Student: What is the target, and where does the binder sit?

Tutor: It is the nucleoid-associated protein A2X86_05600 from Bdellovibrionales, possibly just one domain of it. The small helical binder lies along the target's first helix and reaches residues near its C-terminus. Nothing here has been made or measured, so every structure and binding effect is a prediction.

Student: The target sequence is: MTKNLNSLLKQAQQMQQKMTILQKELETREIEVSSGGGMIKIKINGKQQILGLKINKECVDVNDMDTLEDLLKTSINQAVKDSQEMVSQAMSKVTGGMSIPGLF

The starting binder, our first template, is: SEEEELKKQLLEFVKQQALKYFKDAGLSEEEQEKNLPLVLKAGKKAINTNDMKKITDFVMYLVKADVAGVPIKKFRKTIKEFDKAN

A model of the two together, with the target as the first chain:
């Protein structure tokens, strides 16, 4: 137990330092998500900040705003999901593939 | 004993990680003080299982939650789930 506890404490401290570096990187890492066949484009970073939104005029019908609103909602949810997946992958690379549930 | 000292050091690490998460999540100092006992209770319980998997799962969740940006409501729920499971 003592040897394993000491190893865990050291690993946790080293991981905390790696996470601080990762946090800074994720603030600058950007991805672009495209939805509706390219009609909606969203730029988002690893902090889930939306940095850009472009709507193609071809998907805008002022007599059917519900369709545009549904497409935007879907596009935003996908951008958030993709940002979360990018963070998860970056964390996995730093942790050597460690996940919290069932990792040890 | 050496084991008891390491458990104290680990609980102190848990405390400092929780406070860092609370600060980054935007909690006031008063909100941090109100939420800290929840984390310390769950942390003590996980450590006292003497199950290295349970201890590791709890500790590493704290390290990752801040960077992952886990919302405070979900964080509290997850900590309560650790407490209940252990």
């Amino acid at each position: 137990m003592t040897k394993n506890l000491n190893s865990l404490l050291k690993q946790a401290q080293q991981m905390q330092q790696k996470m601080t570096i990762l946090q800074k990187e994720l603030e600058t890492r950007e991805i672009e998500v495209s939805s509706g066949g390219g009609m909606i484009k969203i730029k988002i970073n690893g902090k889930q900040q939306i940095l850009g939104l472009k709507i193609n005029k071809e998907c805008v019908d002022v007599n059917d705003m519900d369709t545009l609103e549904d497409l935007l909602k879907t596009s935003i949810n996908q951008a958030v999901k993709d940002s979360q997946e990018m963070v998860s992958q970056a964390m996995s690379k730093v942790t050597g593939g460690m996940s919290i549930p069932g990792l040890f | 004993s050496e084991e008891e000292e390491l458990k104290k050091q680990l609980l102190e690490f848990v405390k400092q990680q929780a406070l860092k998460y609370f600060k980054d999540a935007g909690l006031s100092e008063e909100e941090q003080e109100k939420n800290l006992p929840l984390v310390l209770k769950a942390g003590k319980k996980a450590i006292n299982t003497n199950d290295m998997k349970k201890i590791t799962d709890f500790v590493m969740y704290l390290v990752k939650a801040d960077v992952a940006g886990v919302p405070i409501k979900k964080f509290r729920k997850t900590i309560k789930e650790f407490d209940k499971a252990n």

What does the binder mutation Y61N do?

Tutor: Tyr61, in the binder's third helix, has no lasting contact with the target. Predicted affinity is about the same with Asn, so the template stays. Asn61 meets target Leu103 and Phe104, and binder Phe58 and Ile79 also reach Phe104, without apparent benefit.

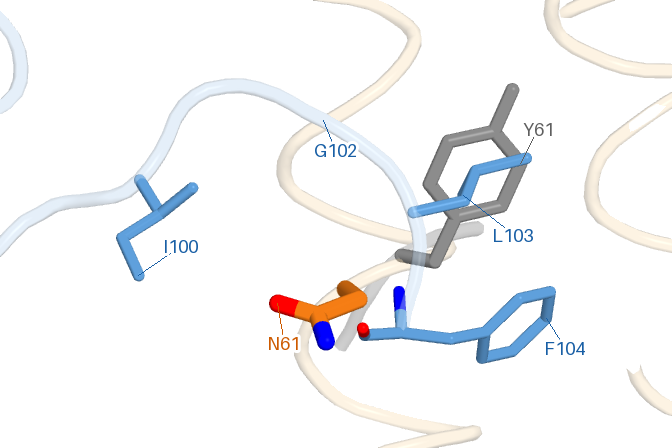
Y61N near target Leu103 and Phe104, with the old side chain gray, the new one orange and target residues blue. The close-ups each come from a single predicted structure, whose polar contacts are dashed; only those that persist from model to model count as bonds in the text.

Student: And Q17S, in the first helix?

Tutor: Binder Gln17 only grazes target Gln16. The variant ranks level with the template and is not kept. Ser17 forms a hydrogen bond to Gln16, but such a bond may gain little over bonding to water.

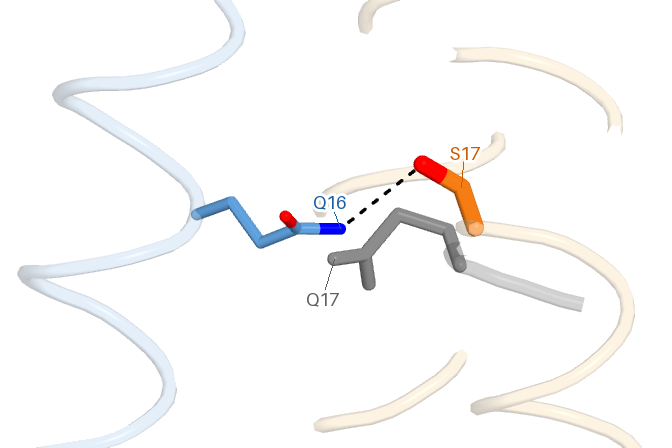
Q17S beside target Gln16.

Student: What about K20I/M60F?

Tutor: Binder Lys20 brushes target Gln16, Thr20 and Gln23, while Met60, in the third helix, rests against target Ala12, Met15 and Met98. The pair is expected to enhance affinity and becomes the template. Ile20 makes no persistent contact, whereas Phe60 lies against target Leu8, Gln11, Ala12 and Met98. Elsewhere, binder Asp66 gains a hydrogen bond to target Gln23. The ring plausibly fills a largely hydrophobic patch, though either mutation could be contributing.

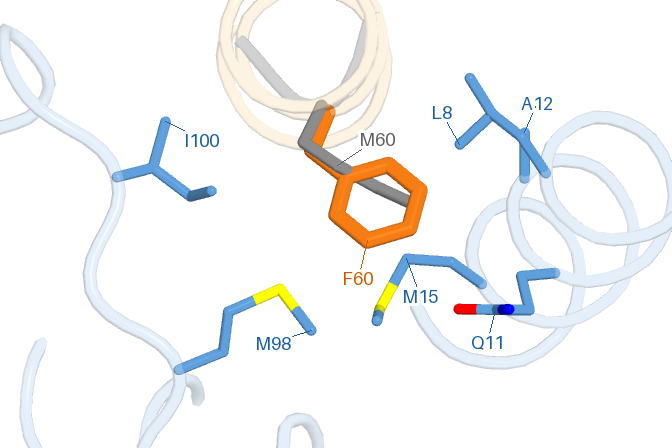
M60F among target Leu8, Gln11, Ala12, Met15 and Met98.

Student: How does E2H fare?

Tutor: Glu2, at the start of the binder's first helix, touches target Thr2. Predicted affinity decreases, so Glu stays. His2 still touches Thr2, and the contacts leave the drop unexplained.

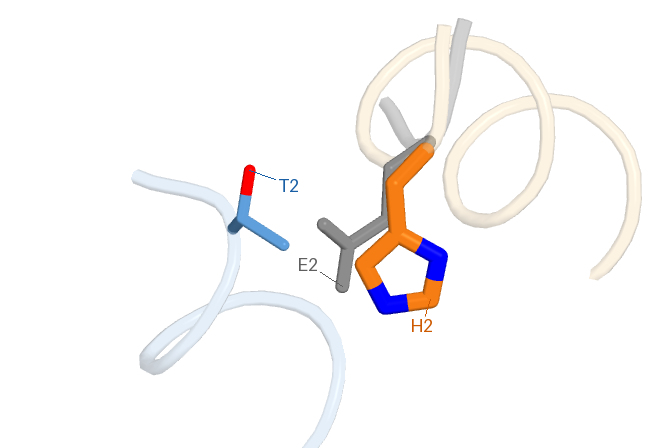
E2H beside target Thr2.

Student: And next door, E3V?

Tutor: Binder Glu3 lies against target Met1. This variant ranks far worse and is dropped. No reliable binding arrangement emerges, so its contacts cannot be read. Valine loses the charge and favors helices less, which might unsettle this end of the binder.

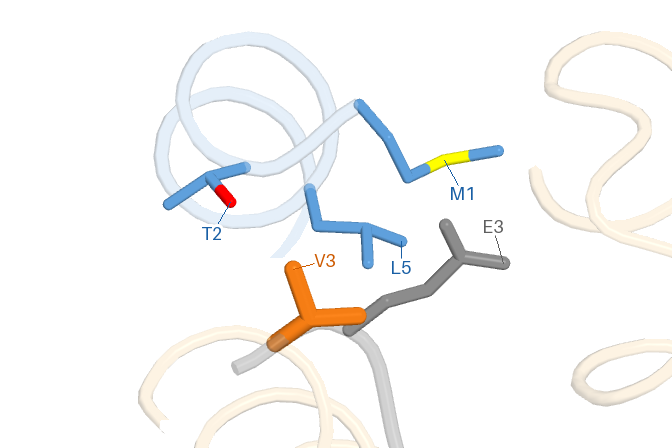
E3V near target Met1, Thr2 and Leu5.

Student: What happens with A68S?

Tutor: Ala68, late in the binder's third helix, touches target Phe104. Serine is predicted to bind worse, so the template stands. Ser68 no longer holds a contact, and binder Tyr61 and Lys64 lose target Gly102 and Met91, respectively. A hydroxyl probably suits these nonpolar surroundings poorly.

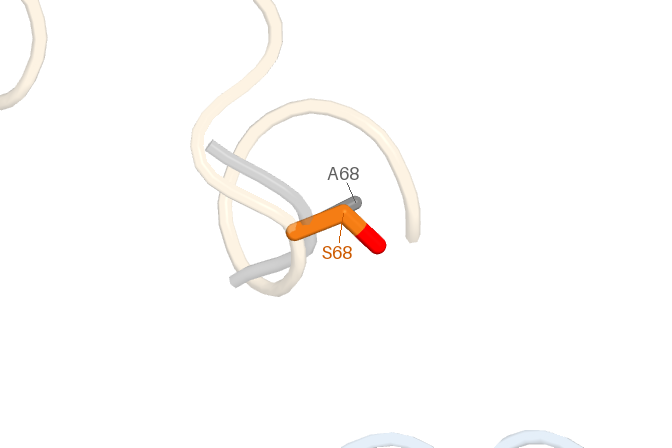
A68S, with the old binder laid onto the new pose and no target residue close enough to draw.

Student: What about V70N, in the loop after that helix?

Tutor: Binder Val70 lightly touches target Leu103. The mutation is expected to reduce affinity and is not carried forward. Asn70 loses that contact, while binder Tyr61 parts from target Gly102 and Leu103. Even a marginal hydrophobic contact may help position the target's tail.

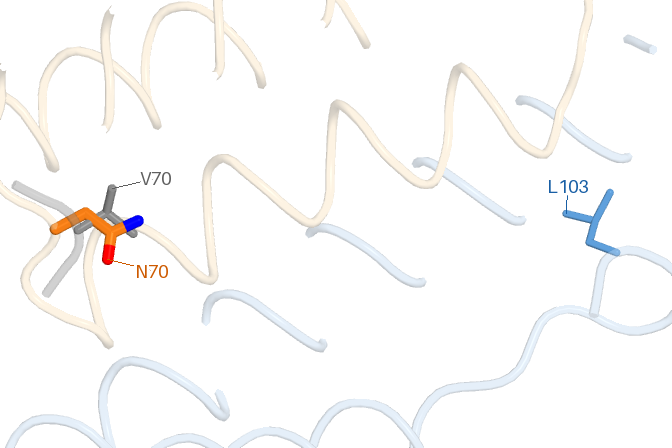
V70N beside target Leu103.

Student: Back at position 60, what does F60L do?

Tutor: Binder Phe60 covers target Leu8, Gln11, Ala12 and Met98. With leucine the design ranks worse, so Phe remains. Leu60 reaches only target Met15 and Met98, and the bond from binder Asp66 to target Gln23 disappears. Leucine seems too small to span the patch.

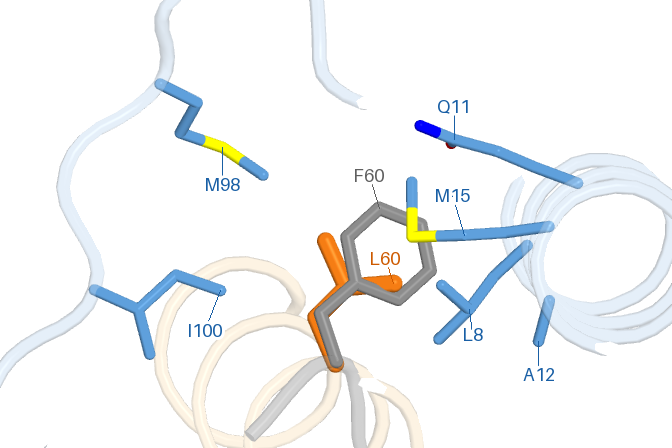
F60L among target Leu8, Gln11, Ala12, Met15 and Met98.

Student: And I55V?

Tutor: Ile55, in the binder's third helix, sits against target Leu8. Predicted affinity decreases, and the template is unchanged. Val55 still meets Leu8, but binder Tyr61 loses target Gly102 and Leu103, and binder Asp66 loses its hydrogen bond. Removing a methyl group may subtly alter how the helix sits.

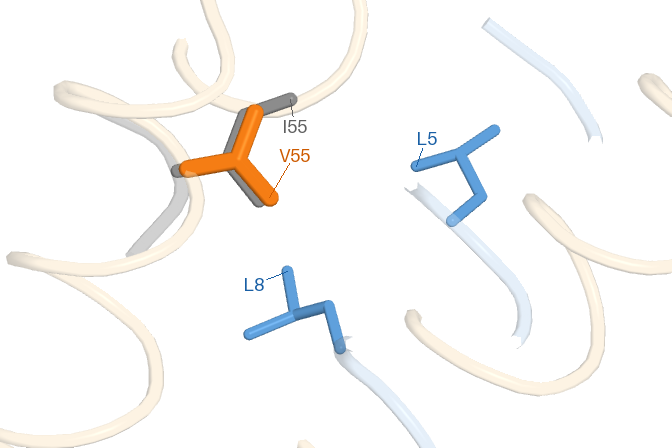
I55V near target Leu5 and Leu8.

Student: What about A46V, in the second helix?

Tutor: Binder Ala46 has no regular contact with the target. The variant is predicted to bind better and becomes the template. Val46 makes no such contact either, so the interface doesn't explain the gain. Firmer packing within the binder is one possibility.

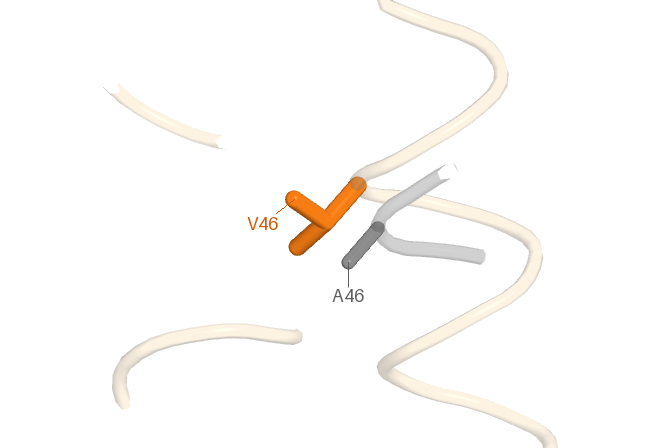
A46V, with no target residue close enough to draw.

Student: How does A68V do on this template?

Tutor: Binder Ala68 now nestles against target Met91, Leu103 and Phe104. Predicted affinity decreases sharply, so Ala stays. Val68 keeps none of those contacts, and binder Tyr61 loses target Ile100, Gly102 and Leu103. The branched side chain probably crowds the tail away. Together with serine, this suggests the spot needs something both small and nonpolar.

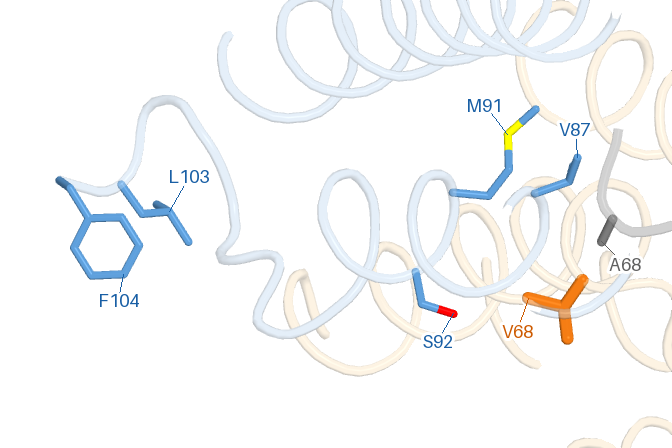
A68V near target Met91, Leu103 and Phe104.

Student: And E2I/Y61P?

Tutor: Binder Glu2 touches target Thr2, and Tyr61 lies along target Ile100, Gly102 and Leu103. The combination ranks worse and is set aside. Ile2 keeps Thr2, and Pro61 meets target Ile100, Leu103 and Phe104, but binder Leu10, Thr56 and Phe60 lose target Leu9, Leu8 and Met98, respectively. Proline may distort the helix, although the two mutations cannot be separated.

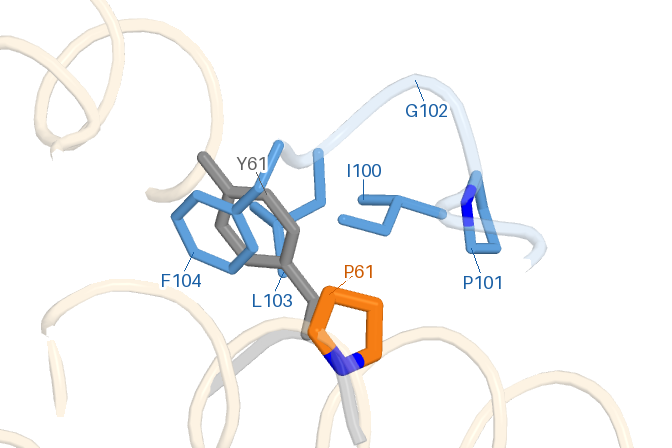
Y61P near target Ile100, Gly102, Leu103 and Phe104.

Student: What does F60W do?

Tutor: It replaces the binder ring lying on target Leu8, Gln11, Ala12 and Met98. Tryptophan is expected to reduce affinity, so we keep Phe. Trp60 retains the first three and trades Met98 for target Met15 and Ile100. The pose shifts, with binder Phe13 leaving target Leu9 and binder Ile55 leaving target Leu8. If leucine underfills this space, tryptophan appears to overfill it.

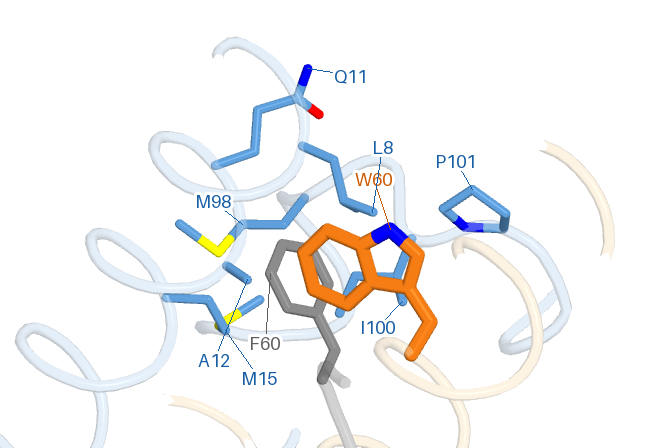
F60W among target Leu8, Gln11, Ala12, Met15 and Ile100.

Student: What about Y61G/A68K?

Tutor: Binder Tyr61 contacts target Ile100, Gly102 and Leu103, and Ala68 contacts target Met91, Leu103 and Phe104. This variant is predicted to bind worse and is discarded. Gly61 only skims the tail, while Lys68 makes a hydrogen bond to the backbone of target Phe104. That bond presumably cannot replace the lost nonpolar contact, but neither mutation can be blamed alone.

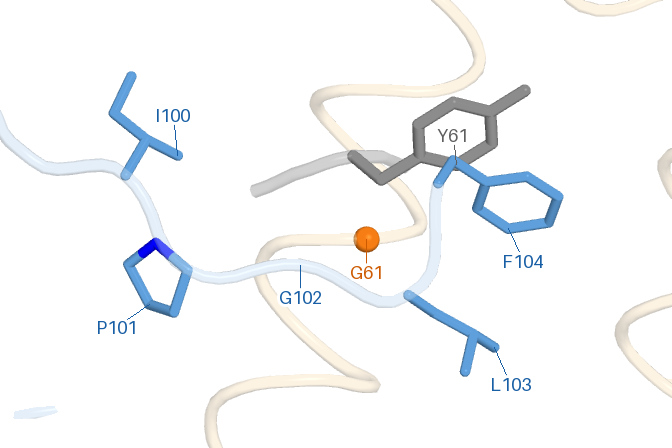
Y61G near target Gly102, Leu103 and Phe104.

Student: And V67A?

Tutor: Val67, in the binder's third helix, sits among target Met19, Leu22, Gln23 and Met91. Alanine ranks far worse, leaving the template as it is. Ala67 reaches only Met19, and binder Lys64 loses target Met19 and Met91. Valine likely plugs a hollow between the target's helices that a lone methyl group cannot fill.

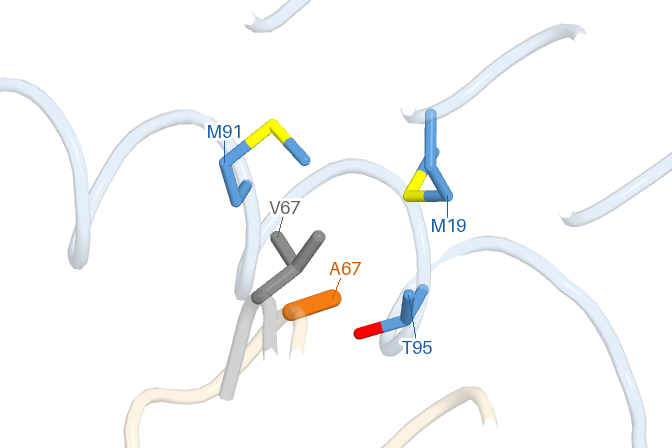
V67A near target Met19, Met91 and Thr95, with the old binder laid onto the new pose.

Student: What happens with K64F, a turn earlier?

Tutor: Binder Lys64 is surrounded by target Met15, Met19, Met91, Thr95, Ile100 and Leu103. Predicted affinity increases, and this variant becomes the template. Phe64 keeps all those neighbors and adds target Met98. Binder Phe60 also gains target Met15 and Ile100, and binder Asp57 meets target Pro101. An aromatic ring probably suits this methionine-rich pocket better than a charged side chain, which is costly to bury.

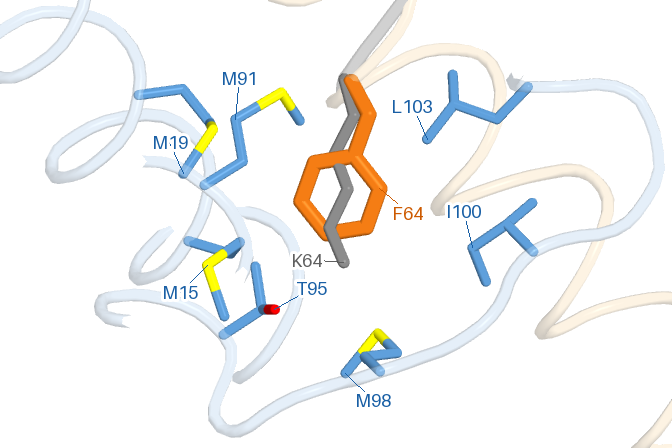
K64F among target Met15, Met19, Met91, Thr95, Met98, Ile100 and Leu103.

Student: How about Y61Q?

Tutor: Binder Tyr61 still lies along target Ile100, Gly102 and Leu103. Glutamine is expected to reduce affinity, so Tyr stays. Gln61 instead forms a hydrogen bond to the backbone of target Pro101, and binder Lys74 loses its bond to the backbone of target Phe104. The ring seems to matter once the tail rests on it. That could explain why Asn made no difference in the starting design, where Tyr61 was not engaged.

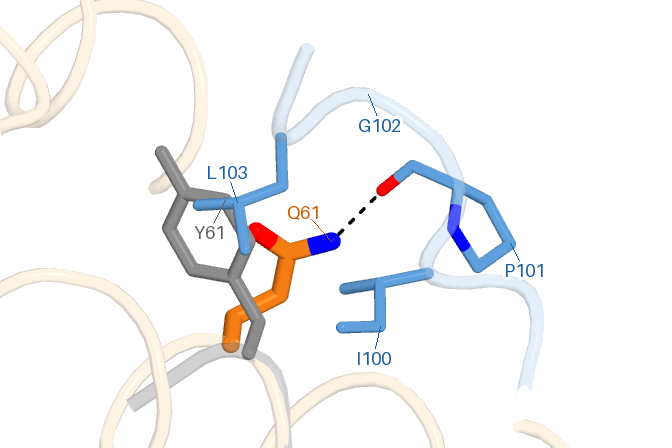
Y61Q near target Ile100, Pro101, Gly102 and Leu103.

Student: And L10F/D57L?

Tutor: Leu10, in the binder's first helix, touches target Leu9, and Asp57, in the third, touches target Pro101. The pair is predicted to bind much worse and is not kept. Both new residues retain those partners, but binder Leu6 and Lys7 lose target Leu5, and binder Phe13 loses target Gln13. The bulkier Phe10 may pry the helices apart, though Leu57 could also be responsible.

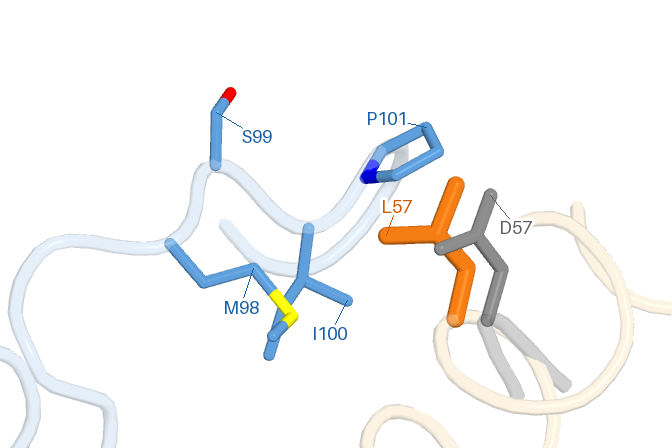
D57L near target Met98, Ser99, Ile100 and Pro101.

Student: Which design is best overall?

Tutor: The one carrying K20I/A46V/M60F/K64F, which ranks far better than the start and has a confidently predicted interface.

Its sequence is: SEEEELKKQLLEFVKQQALIYFKDAGLSEEEQEKNLPLVLKAGKKVINTNDMKKITDFVFYLVFADVAGVPIKKFRKTIKEFDKAN

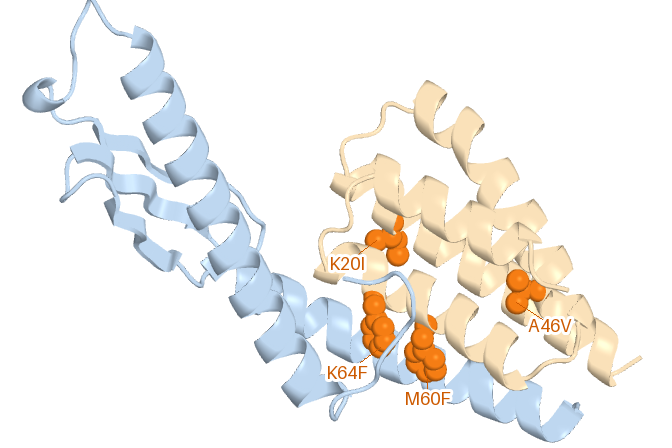
The final complex, with the target pale blue, the binder pale orange and side chains that differ from the start as orange spheres.

Student: So what does this target want from a binder?

Tutor: The predictions favor a closely fitted hydrophobic face on the binder's third helix. That means Phe60 over target Leu8 and Ala12, Phe64 among the target's methionines, and Val67 against target Met19, Leu22 and Met91. Binder Met52 and Ile55 cover target Leu8, while binder Leu6, Leu10 and Phe13 line the target's first helix.

For the target's tail, they favor an aromatic Tyr61, a small Ala68 and a nonpolar Val70 on the binder. At the edges, binder Glu2 and Glu3 are best retained, and binder Asp66 and Lys74 supply hydrogen bonds. Away from the interface, Val is preferred to Ala at binder position 46.

The predictions argue against shrinking binder residues 55, 60 or 67, enlarging 60 or 68 beyond Phe and Ala, and trading nonpolar contact with the tail for a hydrogen bond. They favor side chains that match the available space over added hydrophobic bulk alone.